# Shaping an antibody Fv against Hfq

The target is the RNA-binding protein Hfq from a Bacillota bacterium: MNKLTQNLQDRFLDLLRSQNIAVTVYLLNGYQIKGVITGFDSFTIVVSDGTREDLIYKHAISTITPSRFVNFIPTKEKGENAESG

The starting antibody Fv has two chains: VH: QVQLQQSGPGLVKPSQTLSLTCGISGDSIKKDFVLWNWLRQSPSRGLEWLGRTLYFGIWTNDYAVSMKSRITINPDTSRNQFSLQLNSVTPEDTAVYYCARATVDPSLNLAVKMDVWGRGTLVTVSS VL: QSVLTQPPSASGTPGQRVTISCSGSSSNIGRRDVNWYQQVPGKPPKLLIYYNDKRASGVSDRFSGSKSGTSASLAISGLQSEDEADYYCEALDNSLFATVFGGGTKLTVL

Structure prediction before any mutation:
């Protein structure tokens, strides 16, 4: 994993975690785990549904799909105006 | 409006199985960040959580430790309902039984609250 | 025995402020938010307060909640006769993987 990939991955995960954005984590074995990312490190992520937490190894993950649009490439101007209720 | 409609017999004989159903209108049982609970209330034990079913990628059940050997909660997506089965009942299982929806709010640190309740079903366990 | 501890009764006169305590442990109130429910006789519980201090829709601002450490408190100001009901605290418990309730507090308005 090169430094540019780590920076994008870390930015994406940290944005999802910090904004409590619900995600679907698709595993390589075909299972799906839904929740909010509550933490991560170089090898793992933690996903919670509010009643429990699952530690998931990154190498077992195919895709992480946010429940709403996430711009993890930084904008220079302002954040998302996403408080539509 | 989300509403919960409970049904099932109000009289059950000792050693038999108590069986109740909770129908859901205005919401889907297979909905992210929603928990479907069964509870009961009696003068001797007050309000007691029995268990829940939830869908977060897979169906998961949680049961109160005291109930685990006797309880089953089953979702039924085709009928948009969930059931309670409690085996080997005794008179101590006499109570008003409730189903309740709890919601999880990801934007509020995964806060969980029981915001919709059924009307309750009195179940008497007696010969 | 309920996992969360509440006084069995509380009372006040109209216009007064009454508080109802709820005591738990590090596995429930110490880590999870607290909810409060009001139950009028003959009816199911009704959500009153969630996330420690937020009022459910339609609940009067006379009701407020708070949490400190492993304890929580419900306060009712400007007490009215219709506040006479049973009040329950509730939280998730991370050790039991369960929802736990207090034993309830019967509030009498004198």
């Amino acid at each position: 994993m090169n430094k540019l990939t780590q920076n994008l991955q870390d930015r994406f995960l940290d944005l999802l975690r910090s904004q409590n954005i619900a995600v679907t984590v698709y595993l390589l074995n075909g299972y799906q785990i839904k929740g909010v990312i509550t933490g991560f490190d170089s090898f793992t992520i933690v996903v919670s549904d509010g009643t429990r937490e699952d530690l998931i190894y990154k190498h077992a993950i195919s895709t992480i799909t946010p429940s709403r649009f996430v711009n993890f490439i930084p904008t220079k101007e302002k954040g998302e105006n996403a408080e539509s209720g | 409006q989300v509403q919960l409609q409970q049904s099932g017999p109000g009289l059950v004989k000792p050693s038999q199985t108590l069986s109740l159903t909770c129908g859901i209108s205005g919401d889907s049982i297979k909905k992210d960040f929603v928990l479907w609970n069964w509870l009961r209330q009696s003068p001797s034990r007050g309000l007691e959580w029995l268990g829940r079913t939830l869908y977060f990628g897979i169906w998961t059940n949680d049961y109160a430790v005291s109930m685990k050997s006797r309880i089953t909660i089953n979702p039924d997506t085709s009928r948009n309902q969930f059931s309670l089965q409690l085996n080997s009942v005794t008179p101590e299982d006499t109570a008003v039984y409730y189903c309740a929806r709890a919601t999880v709010d990801p934007s509020l640190n995964l806060a969980v609250k029981m915001d919709v309740w059924g009307r309750g079903t009195l179940v008497t366990v007696s010969s | 025995q309920s996992v969360l501890t509440q006084p069995p009764s509380a009372s006040g006169t109209p216009g007064q402020r009454v508080t109802i305590s709820c005591s738990g442990s590090s596995s429930n109130i110490g880590r999870r938010d607290v909810n409060w429910y009001q139950q009028v006789p003959g009816k199911p519980p009704k959500l009153l307060i969630y996330y420690n201090d937020k009022r459910a829709s339609g609940v009067s601002d006379r009701f407020s909640g708070s949490k400190s450490g492993t304890s929580a408190s419900l306060a009712i100001s400007g007490l009215q006769s219709e506040d006479e009901a049973d009040y329950y605290c509730e939280a998730l418990d991370n050790s039991l993987f369960a929802t736990v309730f207090g034993g309830g507090t019967k509030l009498t308005v004198l």

The site comprises target strand residues Q32 to V36, T38, S48 and D54, and loop residues N20, A22 and D49 to R52. Binder residues are marked VH or VL and numbered sequentially along each chain, not by an antibody scheme.

All structures and outcomes here are model predictions, and experiments might disagree. Each variant is compared with the baseline, the best design so far. The first baseline is the starting Fv, which cannot be placed reliably on Hfq.

## 1. VH T60D and P106Q

Is the Fv predicted to bind better with VH T60D and P106Q? No, worse. One change adds a negative charge to CDR-H2, and the other replaces a rigid CDR-H3 proline with a flexible amide. Neither design docks convincingly, so contacts cannot explain the decline.

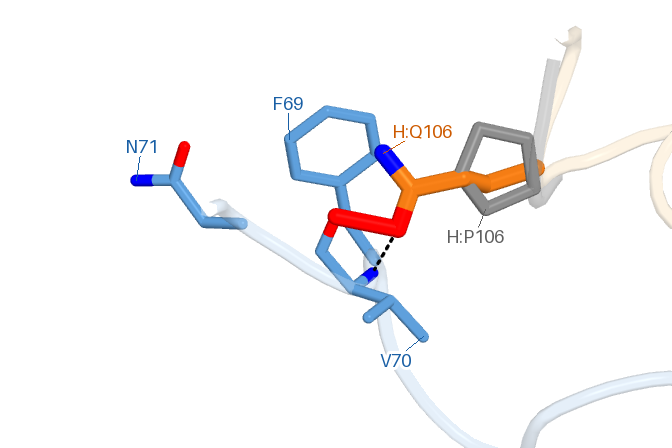
VH P106Q near target F69, V70 and N71, with the old binder laid onto the new pose; the old side chain is gray, the new one orange and the target's residues blue. Throughout, dashed lines are the polar contacts of just the one model drawn; only those that persist from model to model count as bonds in the text.

## 2. VH L110V and VL R32S

Do VH L110V and VL R32S rate as positive, negative or null for predicted affinity? Negative, most likely. They shorten a hydrophobic side chain in CDR-H3 and remove a positive charge from CDR-L1. The placement remains too uncertain to say why this hurts.

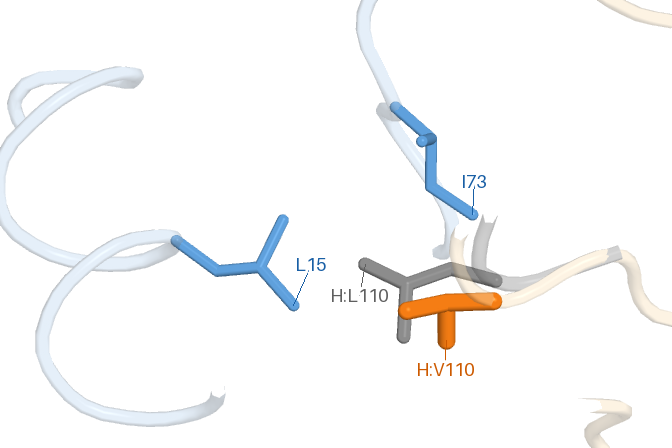
VH L110V near target L15 and I73, with the old binder laid onto the new pose.

## 3. VH L54F and VL F97Y

What is the net effect of VH L54F with VL F97Y? A net gain in predicted binding. The Fv now has a credible pose, in which VH F54 of CDR-H2 rests against target T51 and VL Y97 of CDR-L3 grazes the same residue. A flat ring plausibly suits the threonine's methyl group, though either change could be responsible. Both enter the baseline.

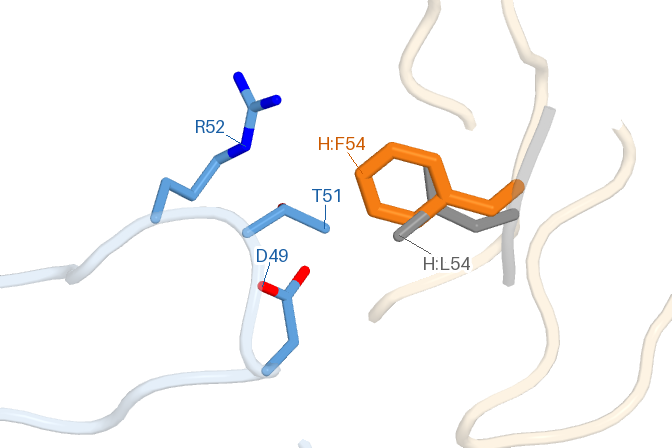
VH L54F with target D49, T51 and R52.

## 4. VH F56R

What should VH F56R do to target engagement? Probably strengthen it, the model predicts. In CDR-H2, the phenylalanine lay against target K34, G35 and D49. The arginine forms salt bridges with target D49 and D54, lies along D49 and R52, and makes a backbone-to-backbone hydrogen bond with K34. VH P106 also settles onto target V36.

Pairing with two carboxylates, which a phenyl ring cannot do, seems to outweigh the nearby positive charge of target R52. This lone change earns the credit and is carried forward.

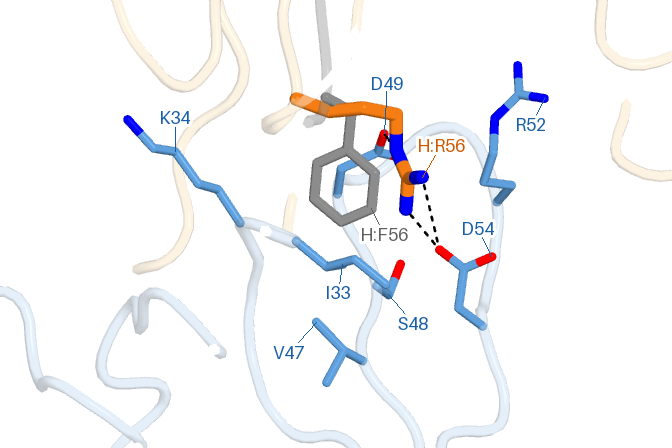
VH F56R with target K34, D49, R52 and D54.

## 5. VH L110F and VL L92F

Would swapping in VH L110F and VL L92F be a predicted upgrade? No, a large downgrade. In the baseline, VH L110 fits against target V36, S48 and G50, while VL L92 of CDR-L3 meets T51. With two phenylalanines there is no dependable pose. One or both rings may be too bulky for these spots.

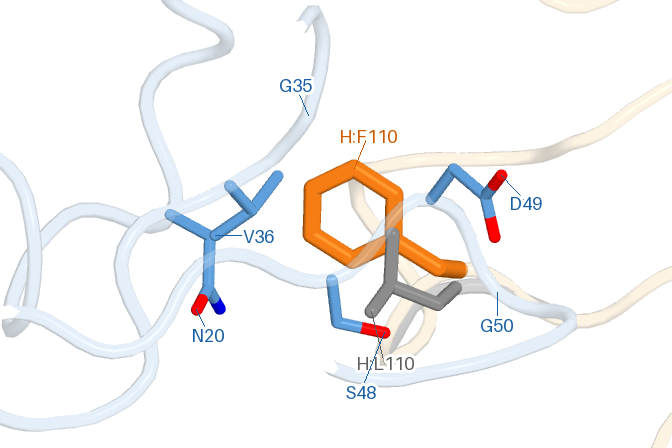
VH L110F, laid onto the earlier pose, with target V36, S48 and G50.

## 6. VH L110I and VL L92Y

Do VH L110I and VL L92Y enhance predicted binding? No, they sharply reduce it. The same two leucines are replaced, and the pose again becomes uncertain. Isoleucine matches leucine in size but branches nearer the backbone, so shape may matter at VH 110. Alternatively, an aromatic ring at VL 92 could explain both this result and the previous one.

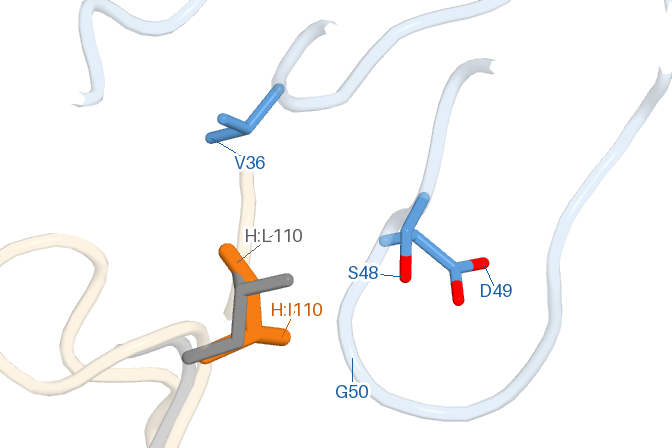
VH L110I, laid onto the earlier pose, with target V36, S48 and G50.

## 7. VH F54E, G57Q and P106S

Is the Fv expected to bind better with VH F54E, G57Q and P106S? No, far worse. These polar side chains replace the ring on target T51, a CDR-H2 glycine that skims Q32 and K34, and the proline on V36. No reliable pose survives. Lost nonpolar contact is one possible cause, and a glutamate near target D49 is another.

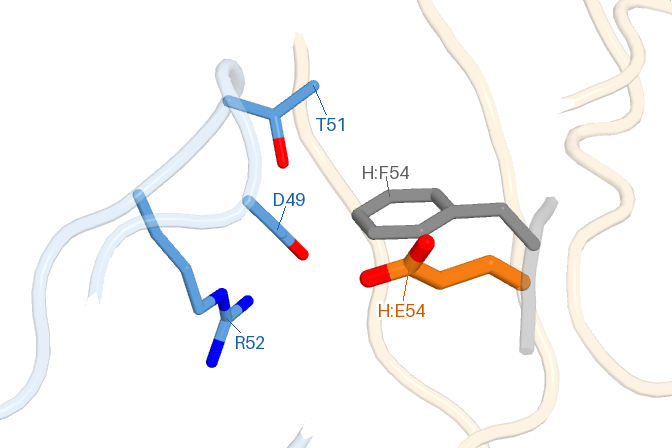
VH F54E with target D49, T51 and R52.

## 8. VH F54L and V104A

How do VH F54L and V104A rate for predicted affinity: positive, negative or null? Strongly negative, most likely. Where the phenylalanine pressed on target T51, leucine only brushes D49 and T51. In CDR-H3, alanine keeps the valine's faint contact with target D49 but not G50.

VH V112 moves onto target G50, yet VL L92 loses T51 and VL Y97 loses R52, on which it had been resting. The smaller side chains seem to loosen the hold on this loop, though their effects cannot be separated.

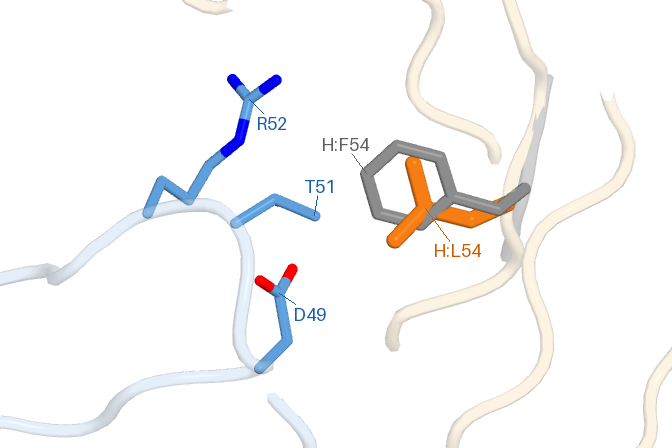
VH F54L with target D49, T51 and R52.

## 9. VH I58Y and V112I

What is the net effect of altering the baseline with VH I58Y and V112I? A net gain in modelled binding. The CDR-H2 isoleucine hardly reached target Q32, whereas tyrosine lies against target Y31. In CDR-H3, isoleucine's extra carbon turns a glancing contact with target G50 into firm packing. Glycine has no side chain, which plausibly lets a larger neighbor approach its backbone. Both changes are kept, with the credit undivided.

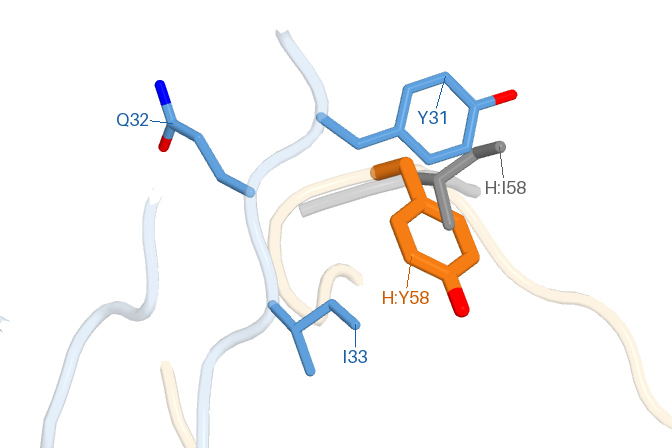
VH I58Y with target Y31, Q32 and I33.

## 10. VH F54H and R56L

What is the predicted consequence of VH F54H and R56L? Probably much weaker engagement. Histidine trades packing on target T51 for a hydrogen bond to D49. Leucine still touches target D49 but lacks both of the arginine's salt bridges and its backbone bond to K34.

VH R52 picks up target T51, while VH Y55 leaves K34 and VH Y58 leaves Y31. One new hydrogen bond is apparently poor compensation for the lost charge pairing.

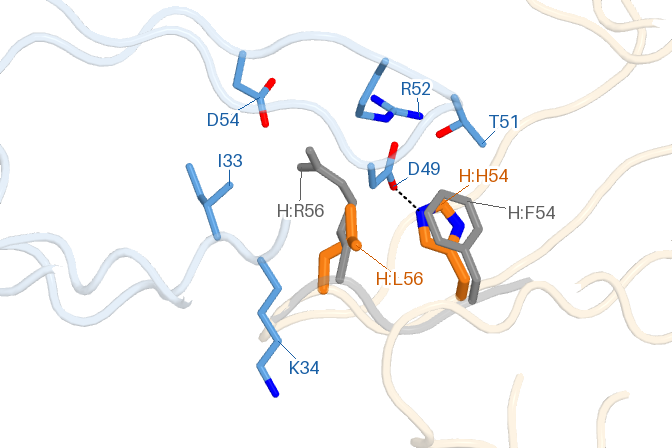
VH R56L and F54H with target K34, D49, T51 and D54.

## 11. VH P106L, S107T and L110Q

Would VH P106L, S107T and L110Q together upgrade predicted binding? No, they are a steep downgrade. Positions 106 and 107 keep their contacts, with target V36 and, faintly, N20. Glutamine at 110 holds V36 but lets go of S48 and G50. VH F33, Y55 and Y58 also lose target V36, K34 and Y31, respectively. A polar amide in the leucine's place is the likeliest culprit, although it is not tested alone.

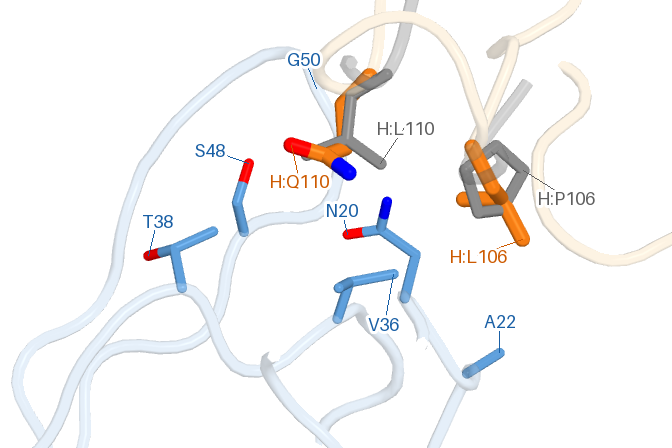
VH L110Q and P106L with target A22, V36, S48 and G50.

## 12. VH R56D and VL R32N

Do VH R56D and VL R32N enhance modelled binding? No, they greatly reduce it, leaving no trustworthy pose. Aspartate would face target D49 and D54 with a like charge, so repulsion is a reasonable inference. The shorter asparagine may also be unable to reach the backbone of target G50, to which VL R32 was hydrogen-bonded.

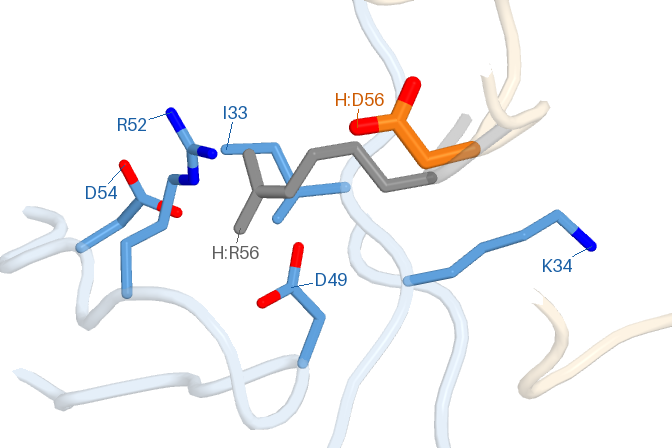
VH R56D, laid onto the earlier pose, with target D49, R52 and D54.

## 13. VH F54Y, R56L and G57V

Is binding predicted to be better with VH F54Y, R56L and G57V? No, far worse. The Fv can no longer be placed with confidence. Leucine again removes the charge that paired with target D49 and D54. The added hydroxyl near target T51, or a branched residue replacing the glycine beside Q32 and K34, may compound the damage.

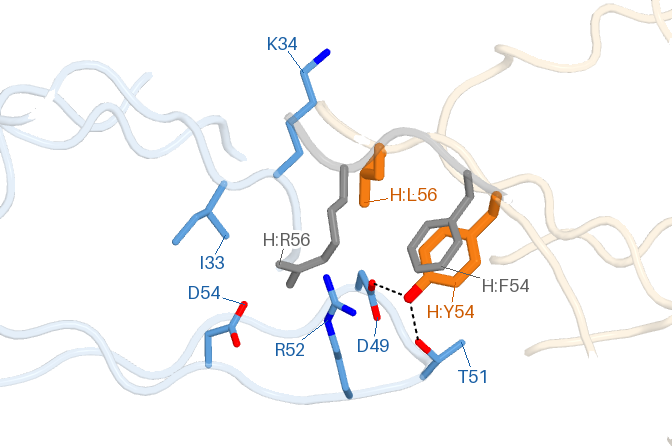
VH R56L and F54Y with target K34, D49, T51 and D54.

## 14. VH R56K and I112M with VL Y97N

Are VH R56K, VH I112M and VL Y97N positive, negative or null for expected affinity? Strongly negative, most likely. Lysine keeps both salt bridges and the backbone bond, but stops packing on target R52. Methionine only skims target G50 and T51, and asparagine scarcely reaches R52, both looser than the residues they replace.

VL R32 gains a hydrogen bond to the target T51 backbone, but VH L35 and F54 lose T51, and VH L110 loses S48. The salt bridges appear insufficient once the surrounding fit slackens.

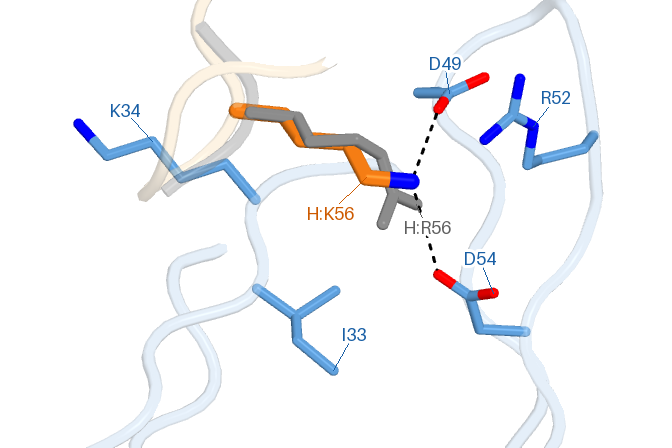
VH R56K with target K34, D49, R52 and D54.

## 15. VH Y58R

What net effect does VH Y58R have? A net loss in predicted binding. Arginine lies against target Y31 just as tyrosine did, but VH F54 loses target T51 and VH Y55 loses K34. The cost seems to fall on neighboring CDR-H2 residues, and the contacts do not reveal why.

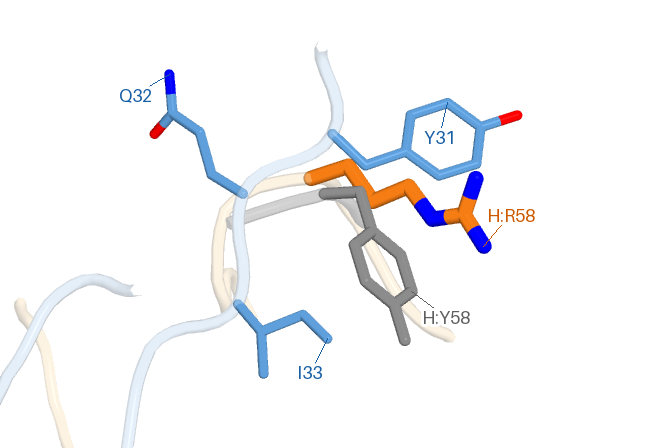
VH Y58R with target Y31, Q32 and I33.

## 16. VH D32Y and G57S

What do VH D32Y and G57S mean for predicted engagement? It probably weakens. In CDR-H1, tyrosine keeps the aspartate's packing on target K34 but not its salt bridge. Serine adds a hydrogen bond to the backbone of target Q32, which glycine only grazed.

VH F33 shifts from target V36 to K34 and D49, and VH P106 gains A22. Meanwhile, VH Y55 comes off target K34 and VH R56 loses its backbone bond there. This rearrangement along the strand may cost more than the new contacts repay.

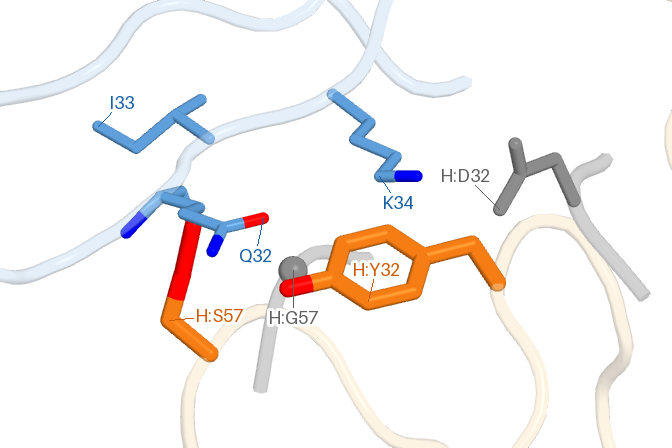
VH D32Y and G57S with target Q32, I33 and K34.

## 17. VH D32T and P106L with VL D33T

Would swapping in VH D32T, VH P106L and VL D33T be a predicted upgrade? Yes, an upgrade. VH T32 stays against target K34 without the salt bridge. VH L106 covers both target A22 and V36, a nonpolar pair suited to leucine, where proline reached only V36. VL 33, in CDR-L1, has no lasting target contact before or after.

VH I112 extends to target T51 and VL R32 bonds to that residue's backbone, while VH Y58 leaves Y31. Broader packing may explain the gain, but P106L also appears in variant 11, so it guarantees nothing. All three changes join the baseline.

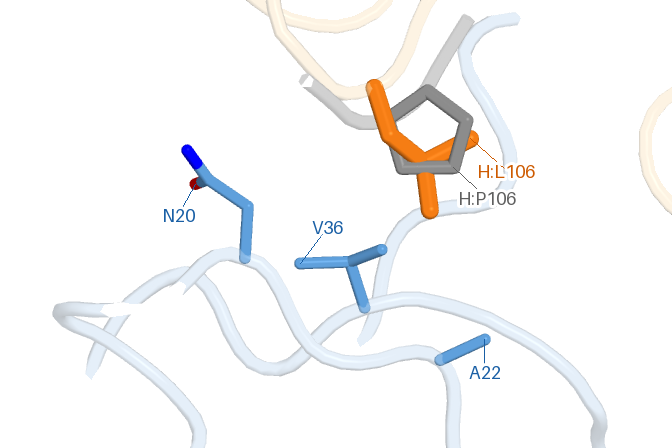
VH P106L with target N20, A22 and V36.

## 18. VH Y55F and L110P

Do VH Y55F and L110P enhance predicted binding? No, they reduce it heavily. Without its hydroxyl, VH 55 no longer holds target K34. Proline keeps target G50 but gives up V36 and S48, perhaps because it is shorter and constrains CDR-H3.

VH F54 also loses target T51, and VH R56 stops packing on D49. A restored contact between VH Y58 and target Y31, and a new salt bridge from VL R32 to target E53, do not make up the difference.

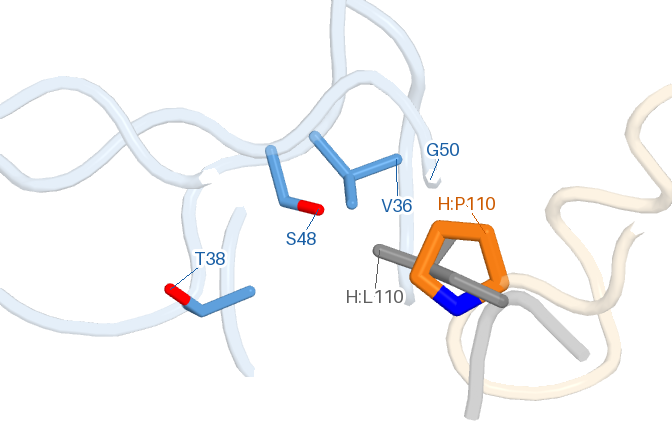
VH L110P with target V36, T38, S48 and G50.

## What this target wants from a binder

The best design overall is variant 17, with a confidently modelled interface and far better predicted binding than the start. It carries VH D32T, L54F, F56R, I58Y, P106L and V112I, plus VL D33T and F97Y.

Its sequences are: VH: QVQLQQSGPGLVKPSQTLSLTCGISGDSIKKTFVLWNWLRQSPSRGLEWLGRTFYRGYWTNDYAVSMKSRITINPDTSRNQFSLQLNSVTPEDTAVYYCARATVDLSLNLAIKMDVWGRGTLVTVSS VL: QSVLTQPPSASGTPGQRVTISCSGSSSNIGRRTVNWYQQVPGKPPKLLIYYNDKRASGVSDRFSGSKSGTSASLAISGLQSEDEADYYCEALDNSLYATVFGGGTKLTVL

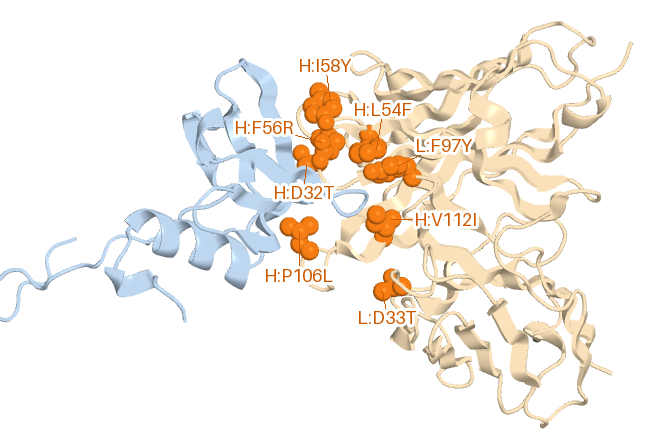
The whole final complex, with the target pale blue, the binder pale orange and side chains that differ from the start as orange spheres.

The predictions favor a positive charge facing target D49 and D54. Arginine at VH 56 supplies it, and is the only improvement isolated by a single change.

They also favor a close fit around the target's G50 to R52 loop. Aromatic VH F54 and aliphatic VH L35 and I112 cover T51, with I112 also on G50. VL R32 hydrogen-bonds to the loop's backbone. Target R52 meets the ring of VL Y97 and pairs with framework VH D62, which may offset the nearby charges of VH R52 and R56.

Beside the loop, the favored side chains are nonpolar: VH L110 on target V36, S48 and G50, and VH L106 and F33 on A22 and V36. VH T32 and Y55 pack on target K34, where a salt bridge appears dispensable.

The models disfavor neutral or acidic residues at VH 56, arginine at VH 58, rings at VL 92, and the replacements tried for VH F54, G57 and L110. Most of these were tested alongside other changes, so the individual blame is uncertain. Across the variants, a new hydrogen bond or salt bridge rarely pays when the packing around it is lost.